Variants of a nanobody against the head-tail joining protein

The target was the head-tail joining protein, with this sequence: MASRFARATARANRVFMDRLTDGTATYTPVSGPALLEVPYQLDLSHEVYDQDQVAMRVATILLPVERVPESRQGDTVALPDRTWRVQQVLEDDGQWRRVWVS

The starting nanobody, numbered sequentially rather than by an antibody scheme, was: EVQLLESGGGEVQPGGSLRLSCAASGFTLGTVNMSWYRQAPGKQREWVSIIFNNGNTFYAESVKGRFTISRDNAKNTLYLQMSSLRAEDTAVYYCARLTIGLVRGKVKLINYWGQGTLVTVKP

All structures and effects on binding described here were computed, and none was measured in a laboratory.

The first step, L109→I in CDR3, was classed as enhancing predicted affinity. Leucine had rested against target V48, Y49 and D50 and shared a backbone hydrogen bond with target Q51. Isoleucine kept all of these and reached target M56, as did binder L98, so its branching may have suited this strand surface better. This variant became the parent.

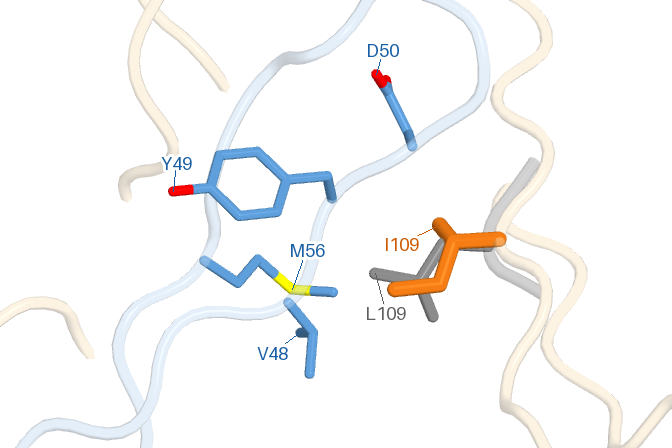
L109→I beside target V48, Y49, D50 and M56, with the old side chain gray, the new one orange and target residues blue. Dashes in these pictures mark polar contacts in a single prediction; a bond that most other predictions lack is treated as absent in the text.

Computationally, the binder carrying F58→W/N111→E bound far less favorably than the parent. In CDR2, F58 had lain against target Q87, W100 and S102, while N111 in CDR3 had hydrogen-bonded to target D50 and Q51. The variant could not be placed reliably. Repulsion between glutamate and target D50 was plausible, but could not be separated from the effect of the larger ring.

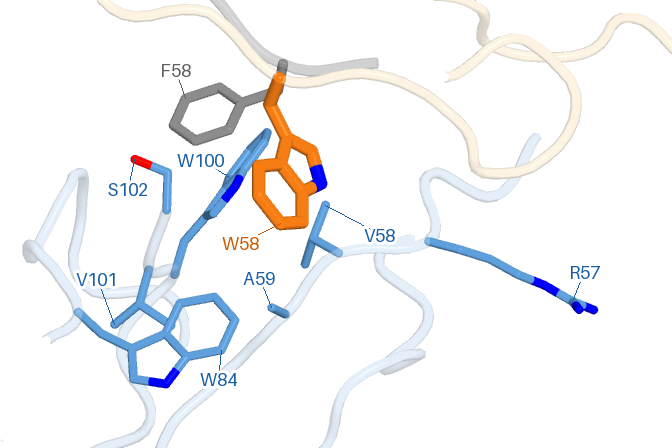
F58→W near target V58, A59, W100 and S102.

The model indicated that N56→G/L98→M greatly strengthened the interface. Glycine in CDR2 gave up the asparagine's hydrogen bond to target Q87, while the flexible methionine in CDR3 kept leucine's contact with target M56. New hydrogen bonds joined binder Y37, N53 and N54 to target D50, Q73 and Q87, respectively, although some packing on target V48 and V54 disappeared. The binder may have settled differently, but neither edit could be credited alone. Both were carried forward.

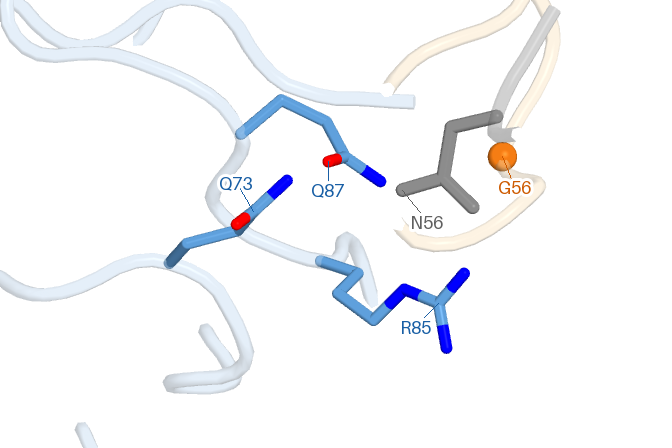
N56→G near target Q73, R85 and Q87.

The CDR3 edit I100→Q was classed as reducing predicted affinity. Glutamine preserved isoleucine's packing against target Q88 and added a hydrogen bond to it, but binder Y37 lost its bond to target D50. The new bond may not have repaid the cost of taking an amide out of water.

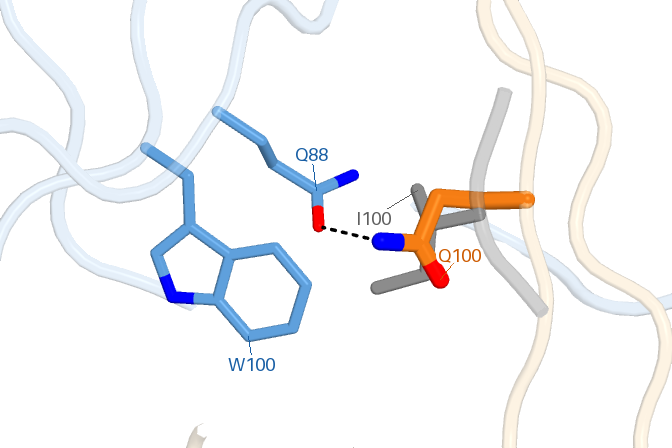
I100→Q beside target Q88 and W100.

With F52→I/N54→S in CDR2, computed binding fell far below the parent's. The F52 ring had leaned on target Q87 and W100, and N54 had hydrogen-bonded to target Q73 and Q87. No dependable complex emerged. The smaller replacements may have fallen short of those partners, though the share of each was unknown.

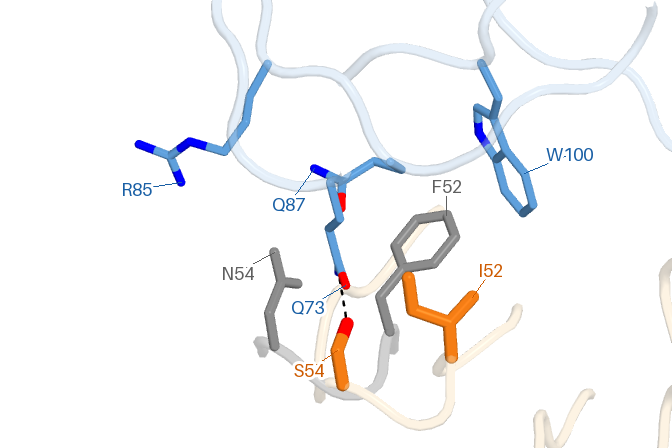
F52→I/N54→S among target Q73, R85, Q87 and W100.

According to the model, N54→D/F58→T greatly weakened the interface. Aspartate still touched target Q73 but lost the hydrogen bonds to both target glutamines, consistent with a carboxylate lacking the amide's donor group. Threonine retained only target S102 from a patch that had included V58, A59 and W100. The bond from binder Y37 to target D50 also vanished, and any of these losses could have contributed.

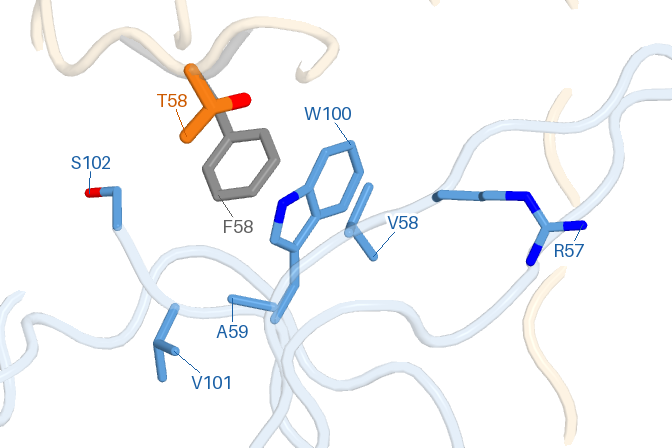
F58→T facing target V58, A59, W100 and S102.

The M98→W mutant was predicted to be strongly affinity-reducing. Methionine had met target M56, and with tryptophan the binder found no trustworthy placement. A site that had accommodated leucine and methionine probably lacked room for a rigid double ring.

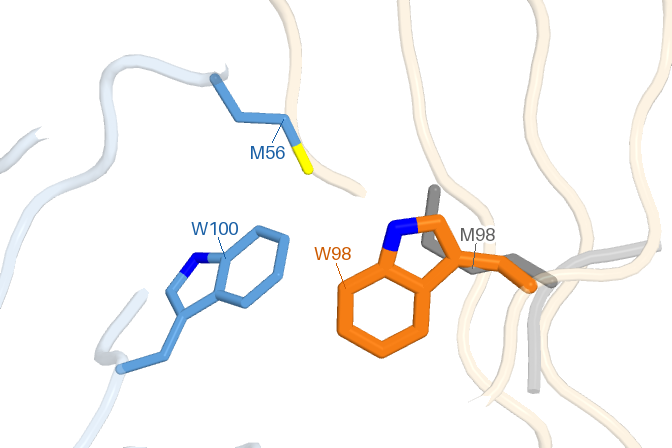
M98→W beside target M56 and W100.

In the calculations, the binder carrying N53→D bound less well than the parent. This CDR2 position hydrogen-bonded to target Q73 with either side chain, so the contacts did not explain the decline. The added negative charge was a possible cause.

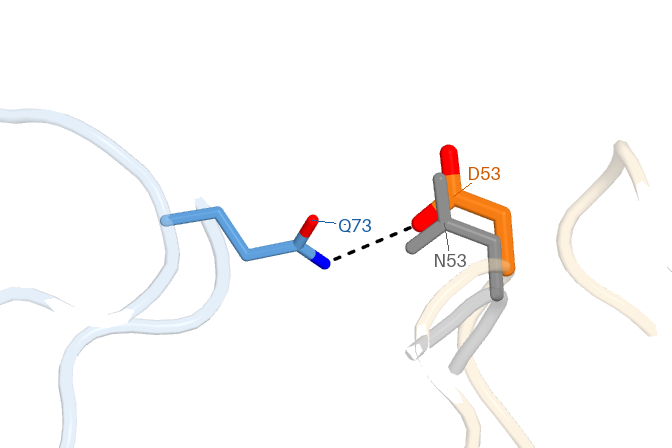
N53→D next to target Q73.

The model found that I100→F strengthened the interface. Isoleucine had contacted target Q88, and phenylalanine reached target W100 as well. Covering that tryptophan with a broad nonpolar ring apparently outweighed two losses: the contact of binder L102 with target L90, and the backbone hydrogen bond from binder N111 to target Q51. This variant became the parent.

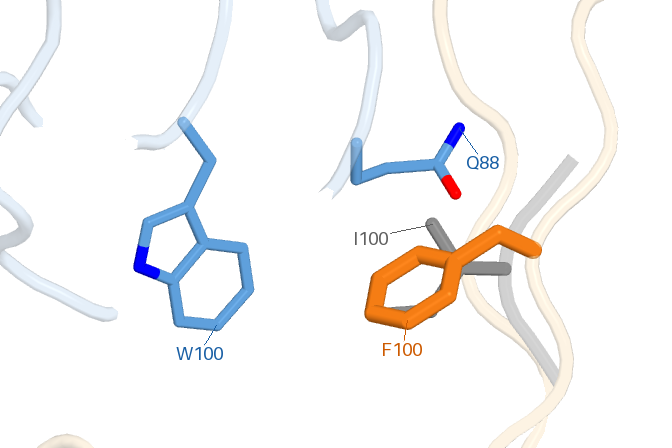
I100→F beside target Q88 and W100.

The double mutant F58→I/I110→L was classed as lowering predicted affinity. Isoleucine at 58 held on to target W100 and S102 but no longer reached V58 or A59, and binder M98 parted from target M56. Leucine at 110, in CDR3, touched target Q51 as its predecessor had. Reduced packing was a likely cause, although it could not be assigned to one edit.

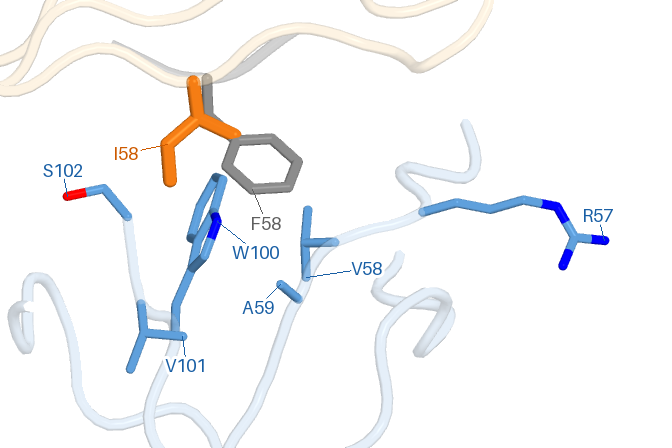
F58→I near target V58, A59, W100 and S102.

Computationally, the binder carrying L102→F in CDR3 bound comparably to the parent. Leucine had sat against target V89, and the ring extended to target E91 and D92. Such acidic neighbors probably offered little to a hydrophobic side chain, and the edit was not kept.

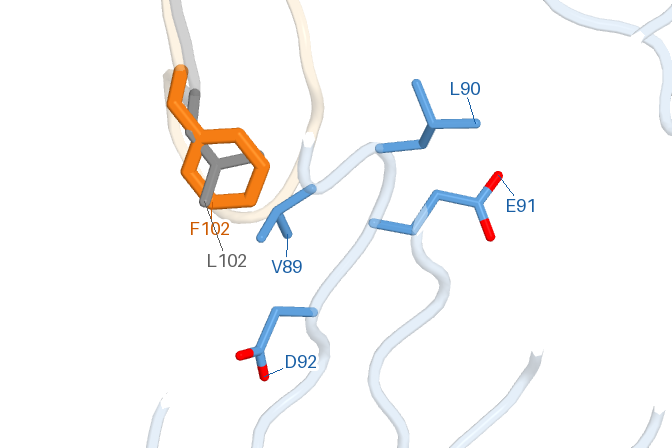
L102→F along target V89, L90, E91 and D92.

The model indicated that F52→G severely weakened the interface. Glycine removed the ring that had covered target Q87 and W100, and no reliable bound arrangement remained. As a single edit, it pointed to the importance of F52, whether through packing or through keeping CDR2 less flexible than glycine would.

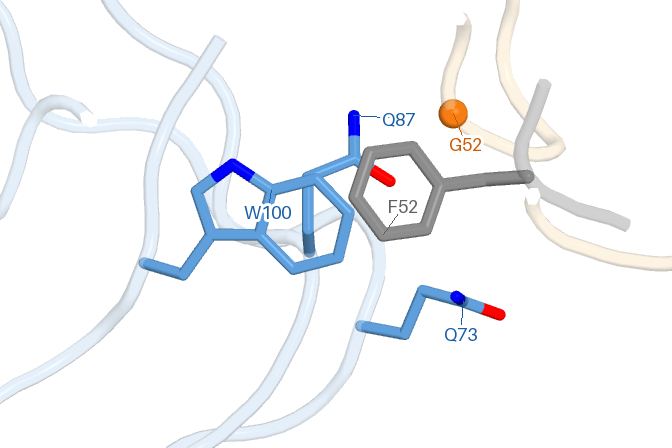
F52→G near target Q73, Q87 and W100.

The pair N54→I/I109→R was predicted to be strongly affinity-reducing, and the resulting complex was too uncertain to interpret. An isoleucine side chain could not reproduce the hydrogen bond from N54 to target Q87. Arginine brought length and charge to a position whose backbone had paired with target Q51. Either change could have been responsible, and nearby target D50, despite its opposite charge, did not rescue the pair.

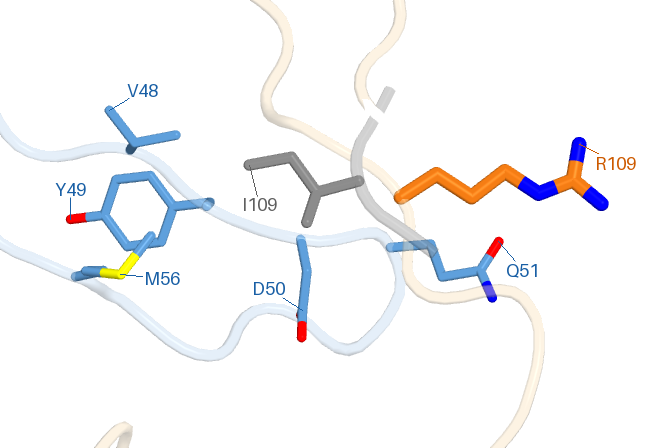
I109→R among target V48, Y49, D50, Q51 and M56.

With F58→G/L102→F, computed binding stayed about level with the parent's. Glycine abandoned the contacts with target V58, A59, W100 and S102, while F102 remained on target V89. Binder W47 left target W100, but binder M98 reached it and binder V107 met target Q88. This repacking may have compensated, and the ring at 58 appeared dispensable in this combination. The parent was retained.

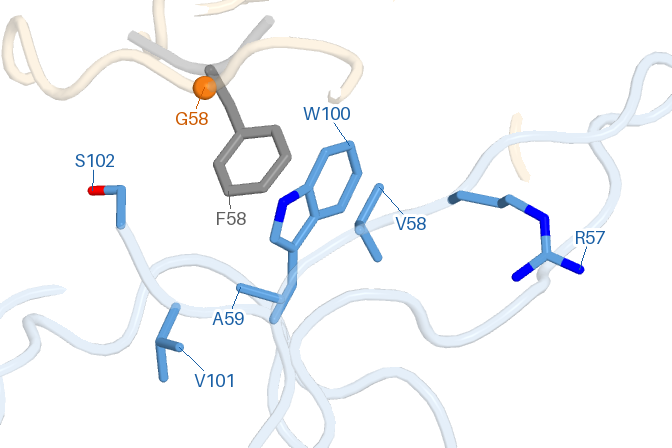
F58→G facing target V58, A59, W100 and S102.

By the model's account, K108→H left the interface about as strong as before. This CDR3 lysine had only grazed target Q51, and histidine made no lasting contact, suggesting that the side chain contributed little. The edit was not adopted.

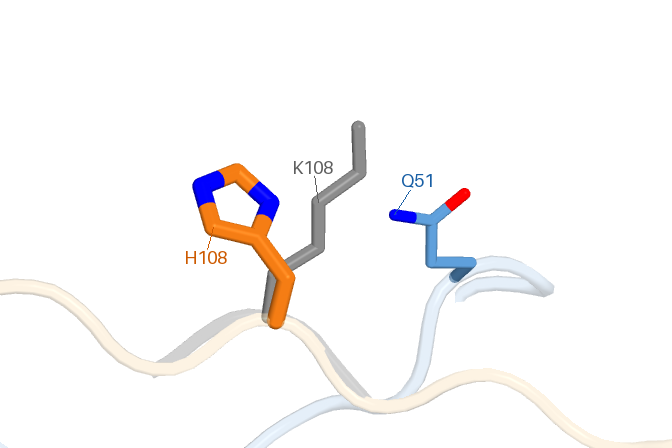
K108→H near target Q51.

The reversion I109→L was classed as sharply reducing predicted affinity. Leucine kept the contact with target D50 and the backbone bond with target Q51, and added target M56. Binder N111 even regained its backbone bond to target Q51. These contacts did not account for the loss, but its direction agreed with the first step.

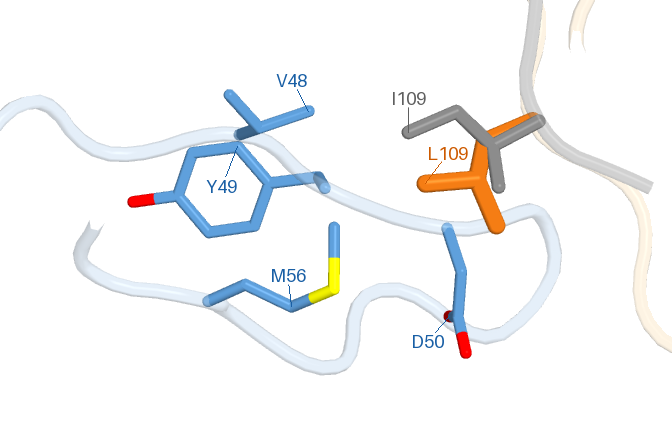
I109→L beside target V48, Y49, D50 and M56.

The binder carrying L102→Y/I109→F was computed to bind less favorably than the parent. Tyrosine stayed on target V89 and added hydrogen bonds to its backbone and to target Q88. Phenylalanine kept isoleucine's contacts and spread onto target V48, Y49, M56, L90 and W100. The richer contacts left the decline unexplained, although crowding or the cost of burying a hydroxyl could have played a part.

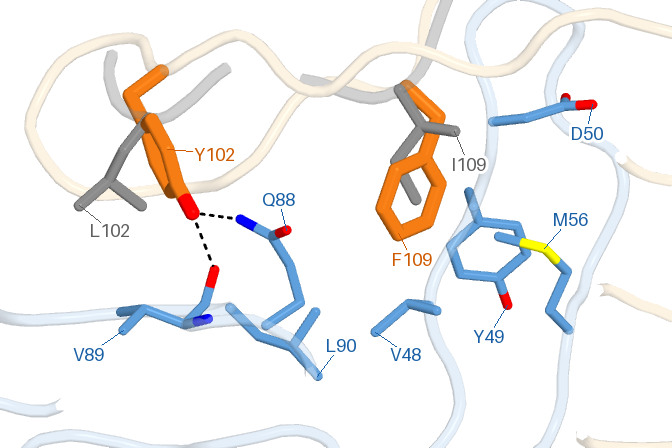
L102→Y/I109→F among target V48, Y49, D50, M56, Q88, V89 and L90.

The model found that I50→M in CDR2 greatly weakened the interface. Both side chains touched target W100, but with methionine the binder's framework residue W47 lost target V58 and W100. The compact, branched isoleucine may have allowed neighboring packing that the longer chain disturbed.

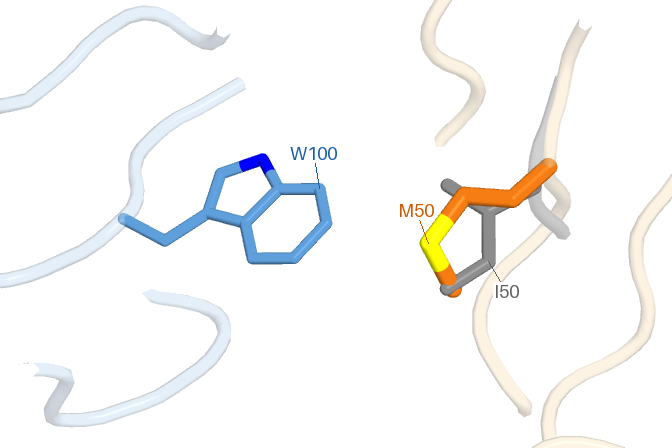
I50→M against target W100.

The mutant F52→S/N54→Y was predicted to be strongly affinity-reducing. Serine still touched target Q87 and W100 and formed hydrogen bonds to target Q87 and S102. Tyrosine lay across target Q73, G74, R85 and Q87, trading asparagine's bond to Q87 for one to the G74 backbone. Binder R45 gained a salt bridge with target D52, but binder Y37 lost its bond to target D50, and binder W47 left target V58 and W100. The new contacts apparently could not replace the parent's arrangement.

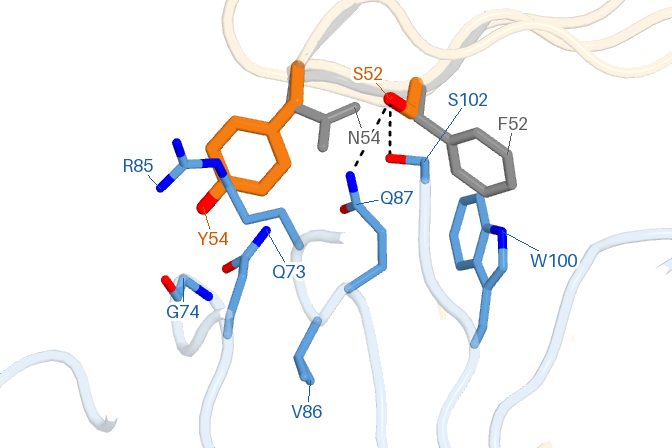
F52→S/N54→Y, with the old binder laid onto the new pose, near target Q73, G74, R85, Q87, W100 and S102.

The best design overall carried N56→G/L98→M/I100→F/L109→I and was predicted to bind far better than the start, with a confidently modelled interface. Its sequence was: EVQLLESGGGEVQPGGSLRLSCAASGFTLGTVNMSWYRQAPGKQREWVSIIFNNGGTFYAESVKGRFTISRDNAKNTLYLQMSSLRAEDTAVYYCARMTFGLVRGKVKIINYWGQGTLVTVKP

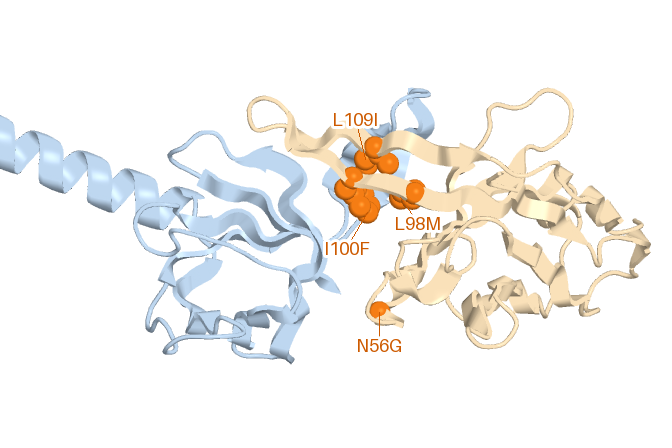
The whole final complex, with the target pale blue, the binder pale orange and side chains that differ from the start as orange spheres.

Taken together, the predictions favored a hydrophobic cluster around target W100, built from binder W47, I50, F52 and F100, with binder M98 on target M56. Binder F58 joined this cluster, although glycine was tolerated there alongside F102. In CDR2, the preferred design presented neutral amides at 53 and 54 to target Q73 and Q87, and its glycine at 56 was tested only together with M98. In CDR3, the backbones of G105, V107 and I109 paired with target D92, L90 and Q51, and isoleucine was twice preferred to leucine at 109. Binder Y37 and N111 hydrogen-bonded to target D50, and binder W113 to target D52.

On the binder, the predictions tolerated phenylalanine at 102 and histidine at 108. They disfavored removing the ring at 52, methionine at 50, aspartate at 53, tryptophan at 98 and glutamine at 100, and every variant that introduced an acidic residue fared worse. Additional contacts alone were a poor guide: what the predictions favored was nonpolar side chains of the right shape, with the surrounding hydrogen bonds largely preserved.